# Fitting a two-helix minibinder to a tRNA methyltransferase

How does a small helical protein hold on to a surface built largely from loops? This site on the tRNA (guanine(46)-N(7))-methyltransferase from Bacteriovoracales mixes prolines and aromatic rings with charged side chains and exposed backbone. A binder must cover the nonpolar patches while making up for the hydrogen bonds that polar groups lose when water leaves.

Target sequence: MKAFSKPVTASSYISEEDLLKIAGKFSIDTYKRPSLEKEGLKDIFKEKLGGKSVIFDTGCGIGESSYKLAQLHPDKMVLGIDKSVSRIERNNAFKKGLPSNLVLMQADLQDAWPALYELQTQTELNVCKQYILYPNPWPKLKGVKRRWYANPMLSFILGLRCEIEIRSNWQKYLEDFSLVAKHIGTRECSLSEYVPEEYLTPFEKKYHLSSQTLHKLIIDGEK

The starting binder has 64 residues, with two helices between an acidic leader and an arginine-rich tail.

Starting sequence: DDDDDDDDDEEIEENAEVMIAIQFDSYKSNGGDGLTFEEFYEKYGVDRIAELKDWFSNSSFRRR

Backbone model:
Amino acid sequence: MKAFSKPVTASSYISEEDLLKIAGKFSIDTYKRPSLEKEGLKDIFKEKLGGKSVIFDTGCGIGESSYKLAQLHPDKMVLGIDKSVSRIERNNAFKKGLPSNLVLMQADLQDAWPALYELQTQTELNVCKQYILYPNPWPKLKGVKRRWYANPMLSFILGLRCEIEIRSNWQKYLEDFSLVAKHIGTRECSLSEYVPEEYLTPFEKKYHLSSQTLHKLIIDGEK
Amino acid sequence: DDDDDDDDDEEIEENAEVMIAIQFDSYKSNGGDGLTFEEFYEKYGVDRIAELKDWFSNSSFRRR
């Protein structure tokens, strides 16, 4: 049993000035990461993602959202990426007959985002939409640079230039993401309360059924 | 910027618990059904902490 006293939820926010300083320093040209895994992913993506525009489901968990998106969009390829071997393997065990337009893969997003960016630059591969559904929020300020809007991956997330749909039960996360997308990415954004009629993820269902307000940010595409 | 792995695991757990508290604040604001934090934690939080710890431990950011 865990302790029953409620942790302090005092401001977990970073100031606008400090956030824009962090996010403004990121650049695709200055990003440094060993490239072996990225290059391997580029080869796999070329093989598996041909001929159709790609919907990218980032951090897809067991792949429930990716499966639903593939059924809703038979004219697109859906790519679901999650770092967890066990979560990806659970999907394969329980979701027989995957749609032919669905690719589920175990990989690190810090390799997958640059790989897709480079392929989109170097080939006819086109990412038409990204989903960032209930991302790991890192609400304590010590971890602020692990939040996607304050992380080096931001350059690749925005660099794909497609529409981005981000959902969270933490409004502050989306407010910060919107601020960065507007000021660093010069993108139009729409942030609103979201009431699901059908659930896309197990997290979304759990949050809604526990009476939490859900939020959705749309970052407009540039393509 | 200590390199102790035990600090990383403790940090992950602390972040998960703060997220449950944020979820409780949202529950209250949305006119929840009158649960205390302890009741909310027992009803919704125990499995959620386990999921959040798994999520944080498998995040692409964990070893940054």

All structures and binding outcomes here are computed predictions, with no experimental measurement behind them. Each step makes replacements in the template, the best binder so far, and is compared with it.

## Step 1: F56->N/R62->L

F56->N/R62->L is predicted to be deleterious. Binder F56, on helix 2, lies against target N136 and W138, while R62 in the tail grazes target R146. Neither new residue finds a lasting partner, the binder shifts, and its N15 loses hold of target W138 and K140. Removing the ring may unsettle this patch, though the two replacements cannot be separated.

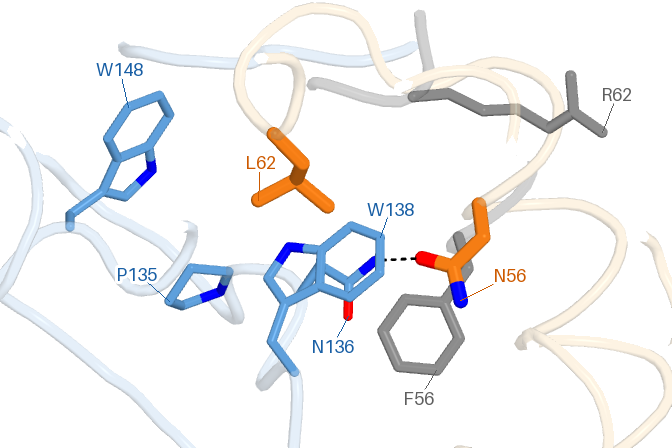
R62->L and F56->N near target N136, W138 and W148, with the old binder laid onto the new pose; old side chains are gray, new ones orange and target residues blue. In every panel, a dashed line is a polar contact in that particular model; the text follows the consensus of the predictions, so the two can differ.

## Step 2: F24->M/E42->D/F61->W

F24->M/E42->D/F61->W gives a predicted loss. Binder positions 24 and 42 make no stable contact before or after. In the tail, the bulkier W61 keeps target N151 but exchanges W148 for R146. Helix 1 loses packing against target P139 and S211, which may outweigh new polar contacts elsewhere.

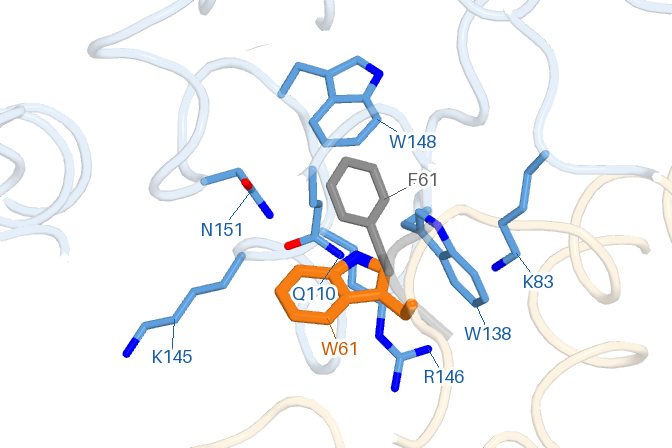
F61->W beside target R146, W148 and N151.

## Step 3: N15->L/Y27->N/F61->I

N15->L/Y27->N/F61->I is predicted to be strongly deleterious. The variant cannot be placed reliably, so only the old contacts offer clues. Binder N15, on helix 1, nestles against target W138, P139 and K140 and hydrogen-bonds to the K140 backbone, which a leucine side chain cannot do. The rings that meet target S211 and W148 disappear too.

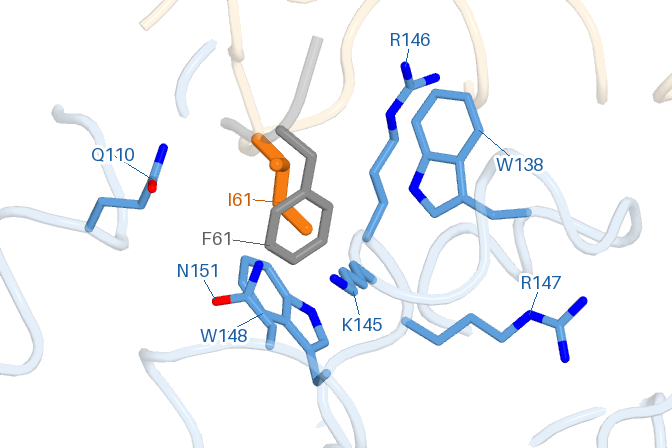
F61->I with target R146, W148 and N151.

## Step 4: N15->A/S26->A/F56->Y

A large predicted loss follows N15->A/S26->A/F56->Y, leaving no dependable binding geometry. The alanines remove helix 1 side chains that hydrogen-bond to the target backbone at K140 and T213, and tyrosine adds a hydroxyl to the ring beside target W138. Any of these could contribute.

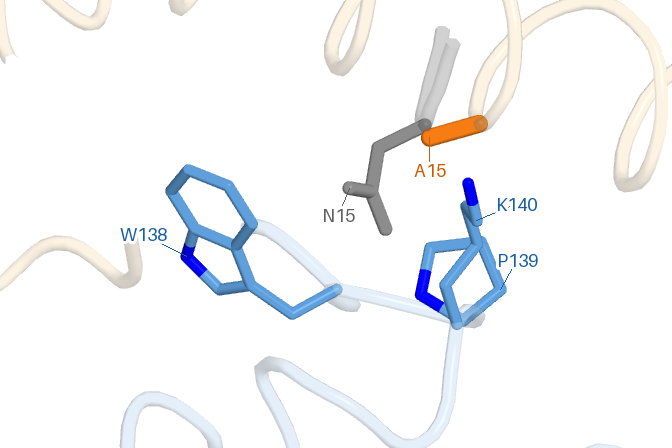
N15->A near target W138, P139 and K140, with the variant laid onto the earlier pose.

## Step 5: F24->L/D25->E

F24->L/D25->E, on helix 1, is predicted to be deleterious. Binder position 24 still has no lasting partner, and either acid at 25 only brushes target T9. Binder I22 and N30 lose packing against target P139 and S211, but the local contacts do not explain why.

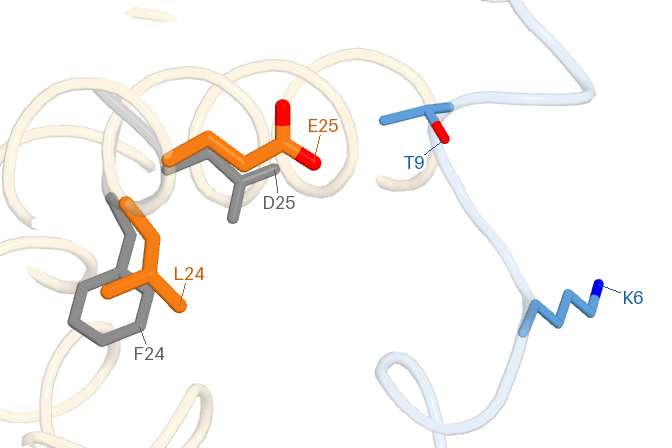
D25->E and F24->L with target K6 and T9.

## Step 6: A21->H/E51->W/R64->N

A21->H/E51->W/R64->N is predicted to be neutral and is not kept. On helix 2, binder position 51 trades a salt bridge with target K206 for nonpolar contact with target F203, perhaps an even exchange. Binder H21 only skims the target's N-terminal loop, and position 64 gives up a faint contact with target Q110.

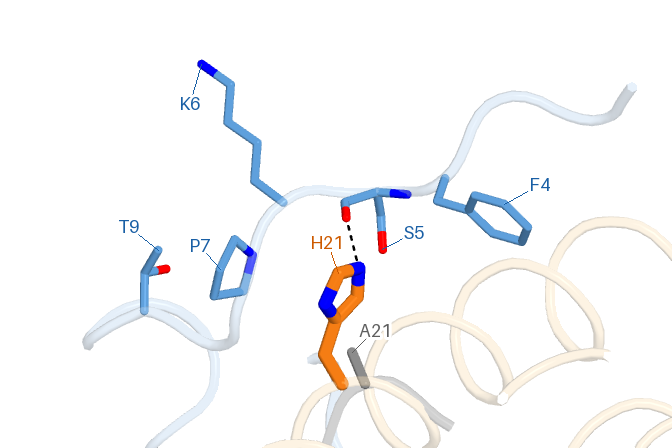
A21->H alongside target F4, S5, K6 and P7.

## Step 7: Q23->I/F24->K/S60->H

Q23->I/F24->K/S60->H brings a large predicted loss, with the binder's placement uncertain. Of the original residues, only Q23 on helix 1 is well engaged, resting against target Y207 and Q212. Branched, nonpolar isoleucine may suit these partly polar neighbours poorly, although the other replacements could also matter.

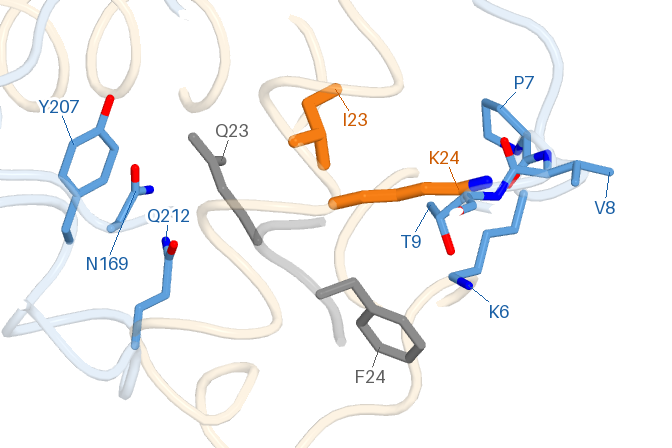
Q23->I and F24->K with target P7, Y207 and Q212, the variant laid onto the earlier pose.

## Step 8: S26->N/I49->F/N58->D

S26->N/I49->F/N58->D is predicted to be beneficial, and the variant becomes the template. Binder N26 keeps serine's hydrogen bond to the target T213 backbone and adds bonds to target Q212 and the N169 backbone. An amide reaches farther than a hydroxyl and has separate donor and acceptor groups, which plausibly helps it span these loops.

Binder D58 turns a glancing contact with target R87 into a salt bridge, while F49 has no stable partner in this model. The credit belongs to the combination.

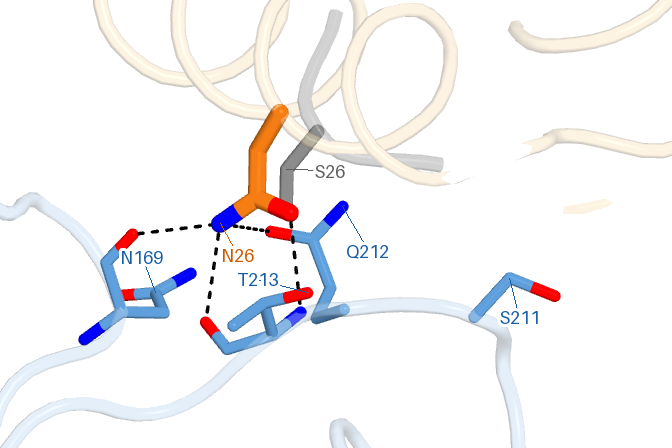
S26->N among target N169, S211, Q212 and T213.

## Step 9: M19->T/Q23->N/F61->R

M19->T/Q23->N/F61->R is predicted to be strongly deleterious, and no trustworthy complex emerges. In the template, binder M19 covers target P137 and P139, and binder Q23 meets target Y207 and Q212. Shorter side chains may fail to reach them. Arginine also puts positive charge where the binder's F61 touches target R146.

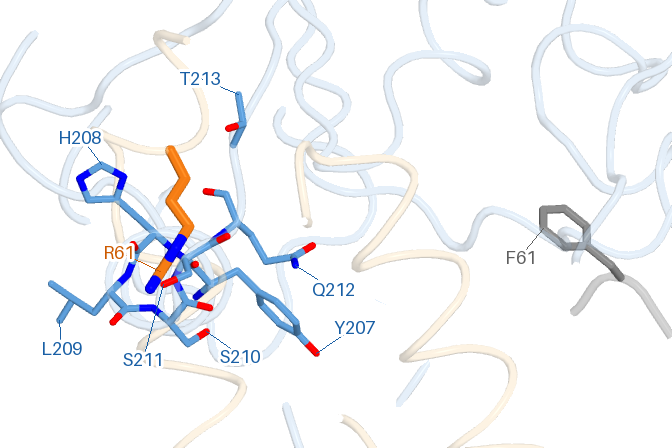
F61->R with target Y207 through T213, the variant laid onto the earlier pose.

## Step 10: A21->T/F61->N

The predicted effect of A21->T/F61->N is neutral, so the template stays. On helix 1, T21 gains contact with target P7 and a hydrogen bond to the target V8 backbone. Binder N61 loses the ring's contacts with target Q110, R146 and W148. A neutral result may conceal opposing effects like these.

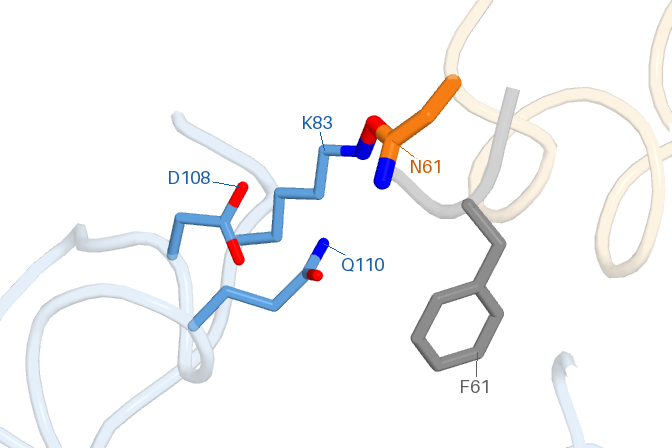
F61->N with target K83, D108 and Q110, the old binder laid onto the new pose.

## Step 11: F40->W/W55->S

F40->W/W55->S yields a predicted gain, and both helix 2 replacements enter the template. Binder S55 gives up tryptophan's contact with target F203, keeps its backbone hydrogen bond to target N136 and adds a side-chain bond to that residue. Binder W40 has no lasting partner, whereas F40 grazes target Q212.

In the new template, binder R63 reaches target F203 and the pocket around target D57. The smaller serine may make room for the tail, though neither replacement is tested alone.

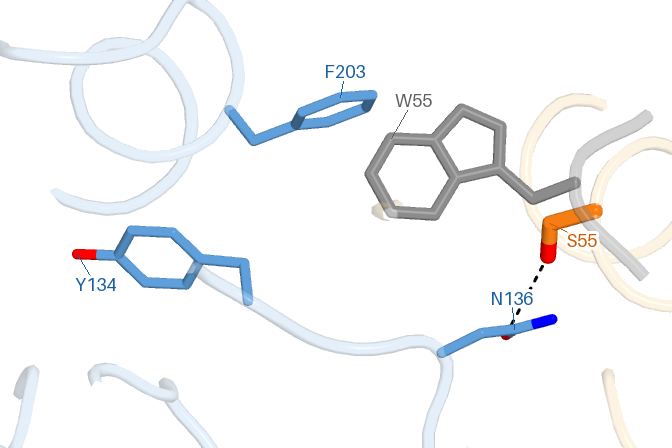
W55->S beside target Y134, N136 and F203.

## Step 12: Y41->L/S55->G

With Y41->L/S55->G, the predicted loss is large. Binder L41 still touches target F4, but without an aromatic ring. G55 retains only the backbone hydrogen bond to target N136, and glycine's flexibility may also weaken helix 2. Small size alone may be insufficient here.

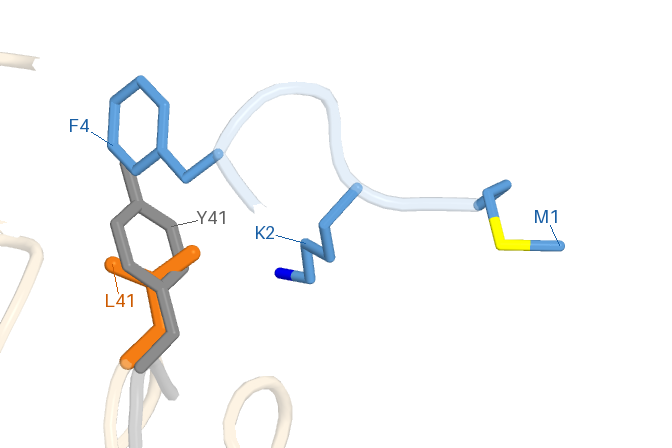
Y41->L near target M1, K2 and F4.

## Step 13: Y27->R/E51->R

Y27->R/E51->R is predicted to be strongly deleterious. Binder R27 only skirts target S211, where tyrosine sits snugly, and R51 replaces the salt bridge to target K206 with a nearby like charge. Since step 6 tolerates losing that bridge, repulsion or the missing tyrosine seems the likelier cause.

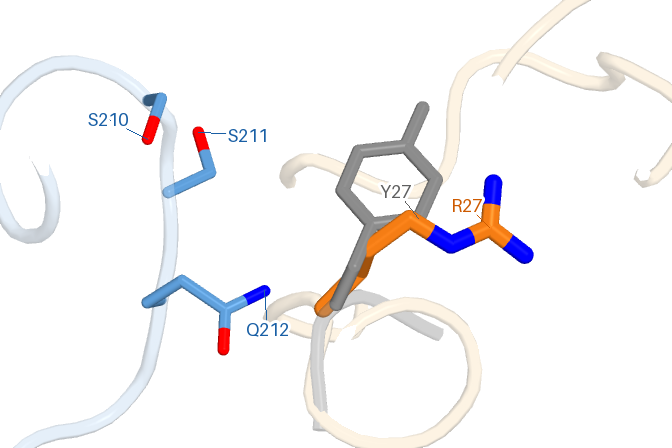
Y27->R beside target S210, S211 and Q212.

## Step 14: N15->M/F49->V/F56->H

N15->M/F49->V/F56->H produces a large predicted loss, without a credible placement. In this template, binder F49 touches target F4, and binder F56 covers target N136 through P139. Valine is smaller, histidine is more polar, and methionine lacks the amide for bonding to the target K140 backbone, so several attachments may weaken together.

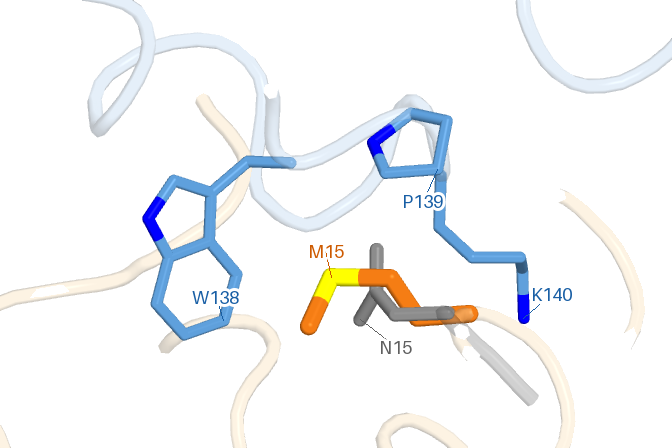
N15->M near target W138, P139 and K140, with the variant laid onto the earlier pose.

## Step 15: N15->D/D47->E/R62->S

For N15->D/D47->E/R62->S, the prediction is a large loss. Some changes look favorable: binder E47 gains a salt bridge with target K206, and S62 removes a like charge near target R87. However, binder D15 loses target W138 despite keeping its bond to K140, and binder S55 loses its side-chain bond to target N136. Partly burying aspartate's charge may be costly, but the contacts explain the size of the loss poorly.

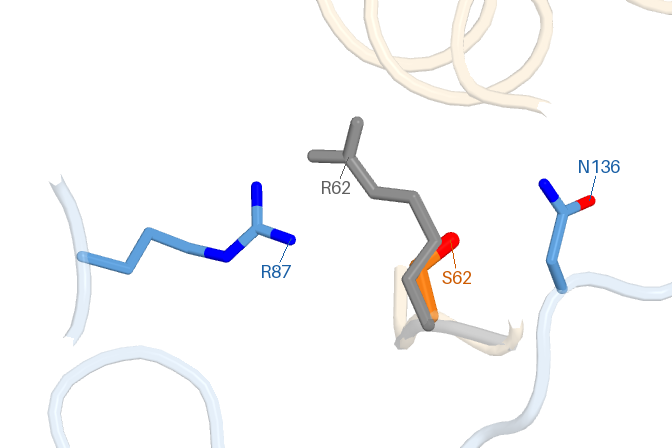
R62->S with target R87 and N136.

## Step 16: E17->I/M19->H/F61->L

E17->I/M19->H/F61->L is predicted to be strongly deleterious. The binder shifts, and its position 17 moves from target F4 to M1 and P7. Binder H19 keeps target P137 but loses P139 and W170, a nonpolar patch that probably suits flexible methionine better. Binder L61 loses the pocket that F61 occupies in this template, including target L109, W113, W148 and M153.

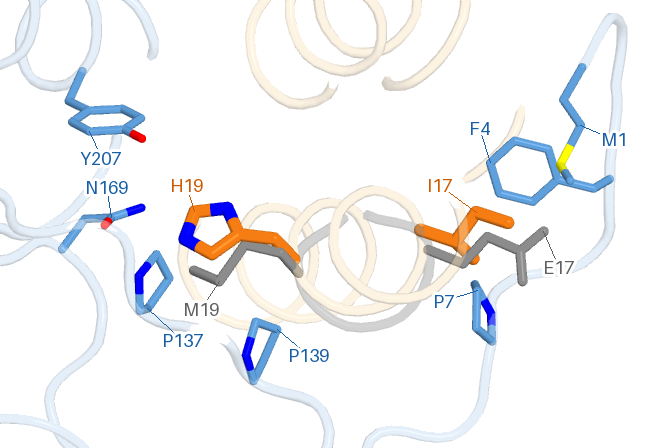
M19->H and E17->I with target F4, P7, P137 and P139.

## Step 17: I22->K/F37->W/R63->K

I22->K/F37->W/R63->K ends in a large predicted loss. Binder R63 forms a salt bridge with target D57 and hydrogen-bonds to target S65 and the backbone of T58, G59, C60 and L133. K63 keeps none of this, suggesting that the pocket needs arginine's flat array of donors as well as its charge. The other replacements may contribute: binder K22 brings charge beside target W170, and binder W37 moves its packing from target F4 to S5 through P7.

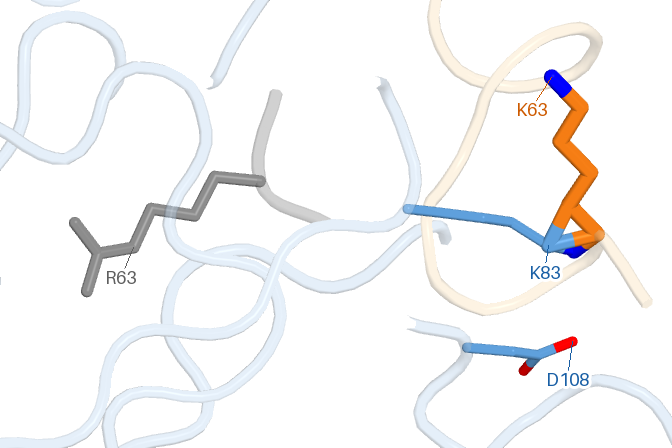
R63->K with target K83 and D108, the old binder laid onto the new pose.

## The resulting design

The best design is the template from step 11, carrying S26->N/F40->W/I49->F/W55->S/N58->D. It shows a large predicted gain over the start, with a confidently modelled interface.

Final sequence: DDDDDDDDDEEIEENAEVMIAIQFDNYKSNGGDGLTFEEWYEKYGVDRFAELKDSFSDSSFRRR

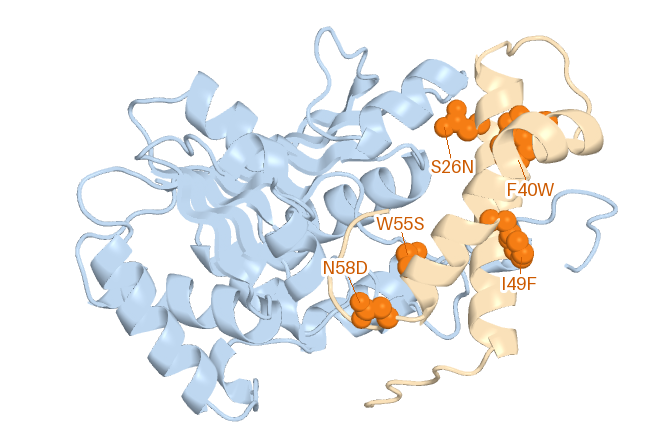
The final complex, with the target pale blue, the binder pale orange and side chains that differ from the start as orange spheres.

## What this target wants

The predictions favor nonpolar cover for the target's N136 to K140 loop, supplied by binder M19 and F56, with a neutral amide at binder position 15 and a small hydroxyl side chain at 55. Around target S211 to T213, they favor the binder amides Q23, N26 and N30 beside the ring of Y27. Binder aromatics at 37, 41 and 49 gather around target F4.

In the tail, the preferred model places arginine at 63 in the target's D57 pocket and phenylalanine at 61 in a largely hydrophobic one, although an earlier template tolerates F61->N alongside A21->T.

The predictions disfavor variants that replace binder N15, M19 or F56, put glycine at 55 or lysine at 63, or set positive charge against target K206. Because every step combines replacements, each of these preferences remains an inference.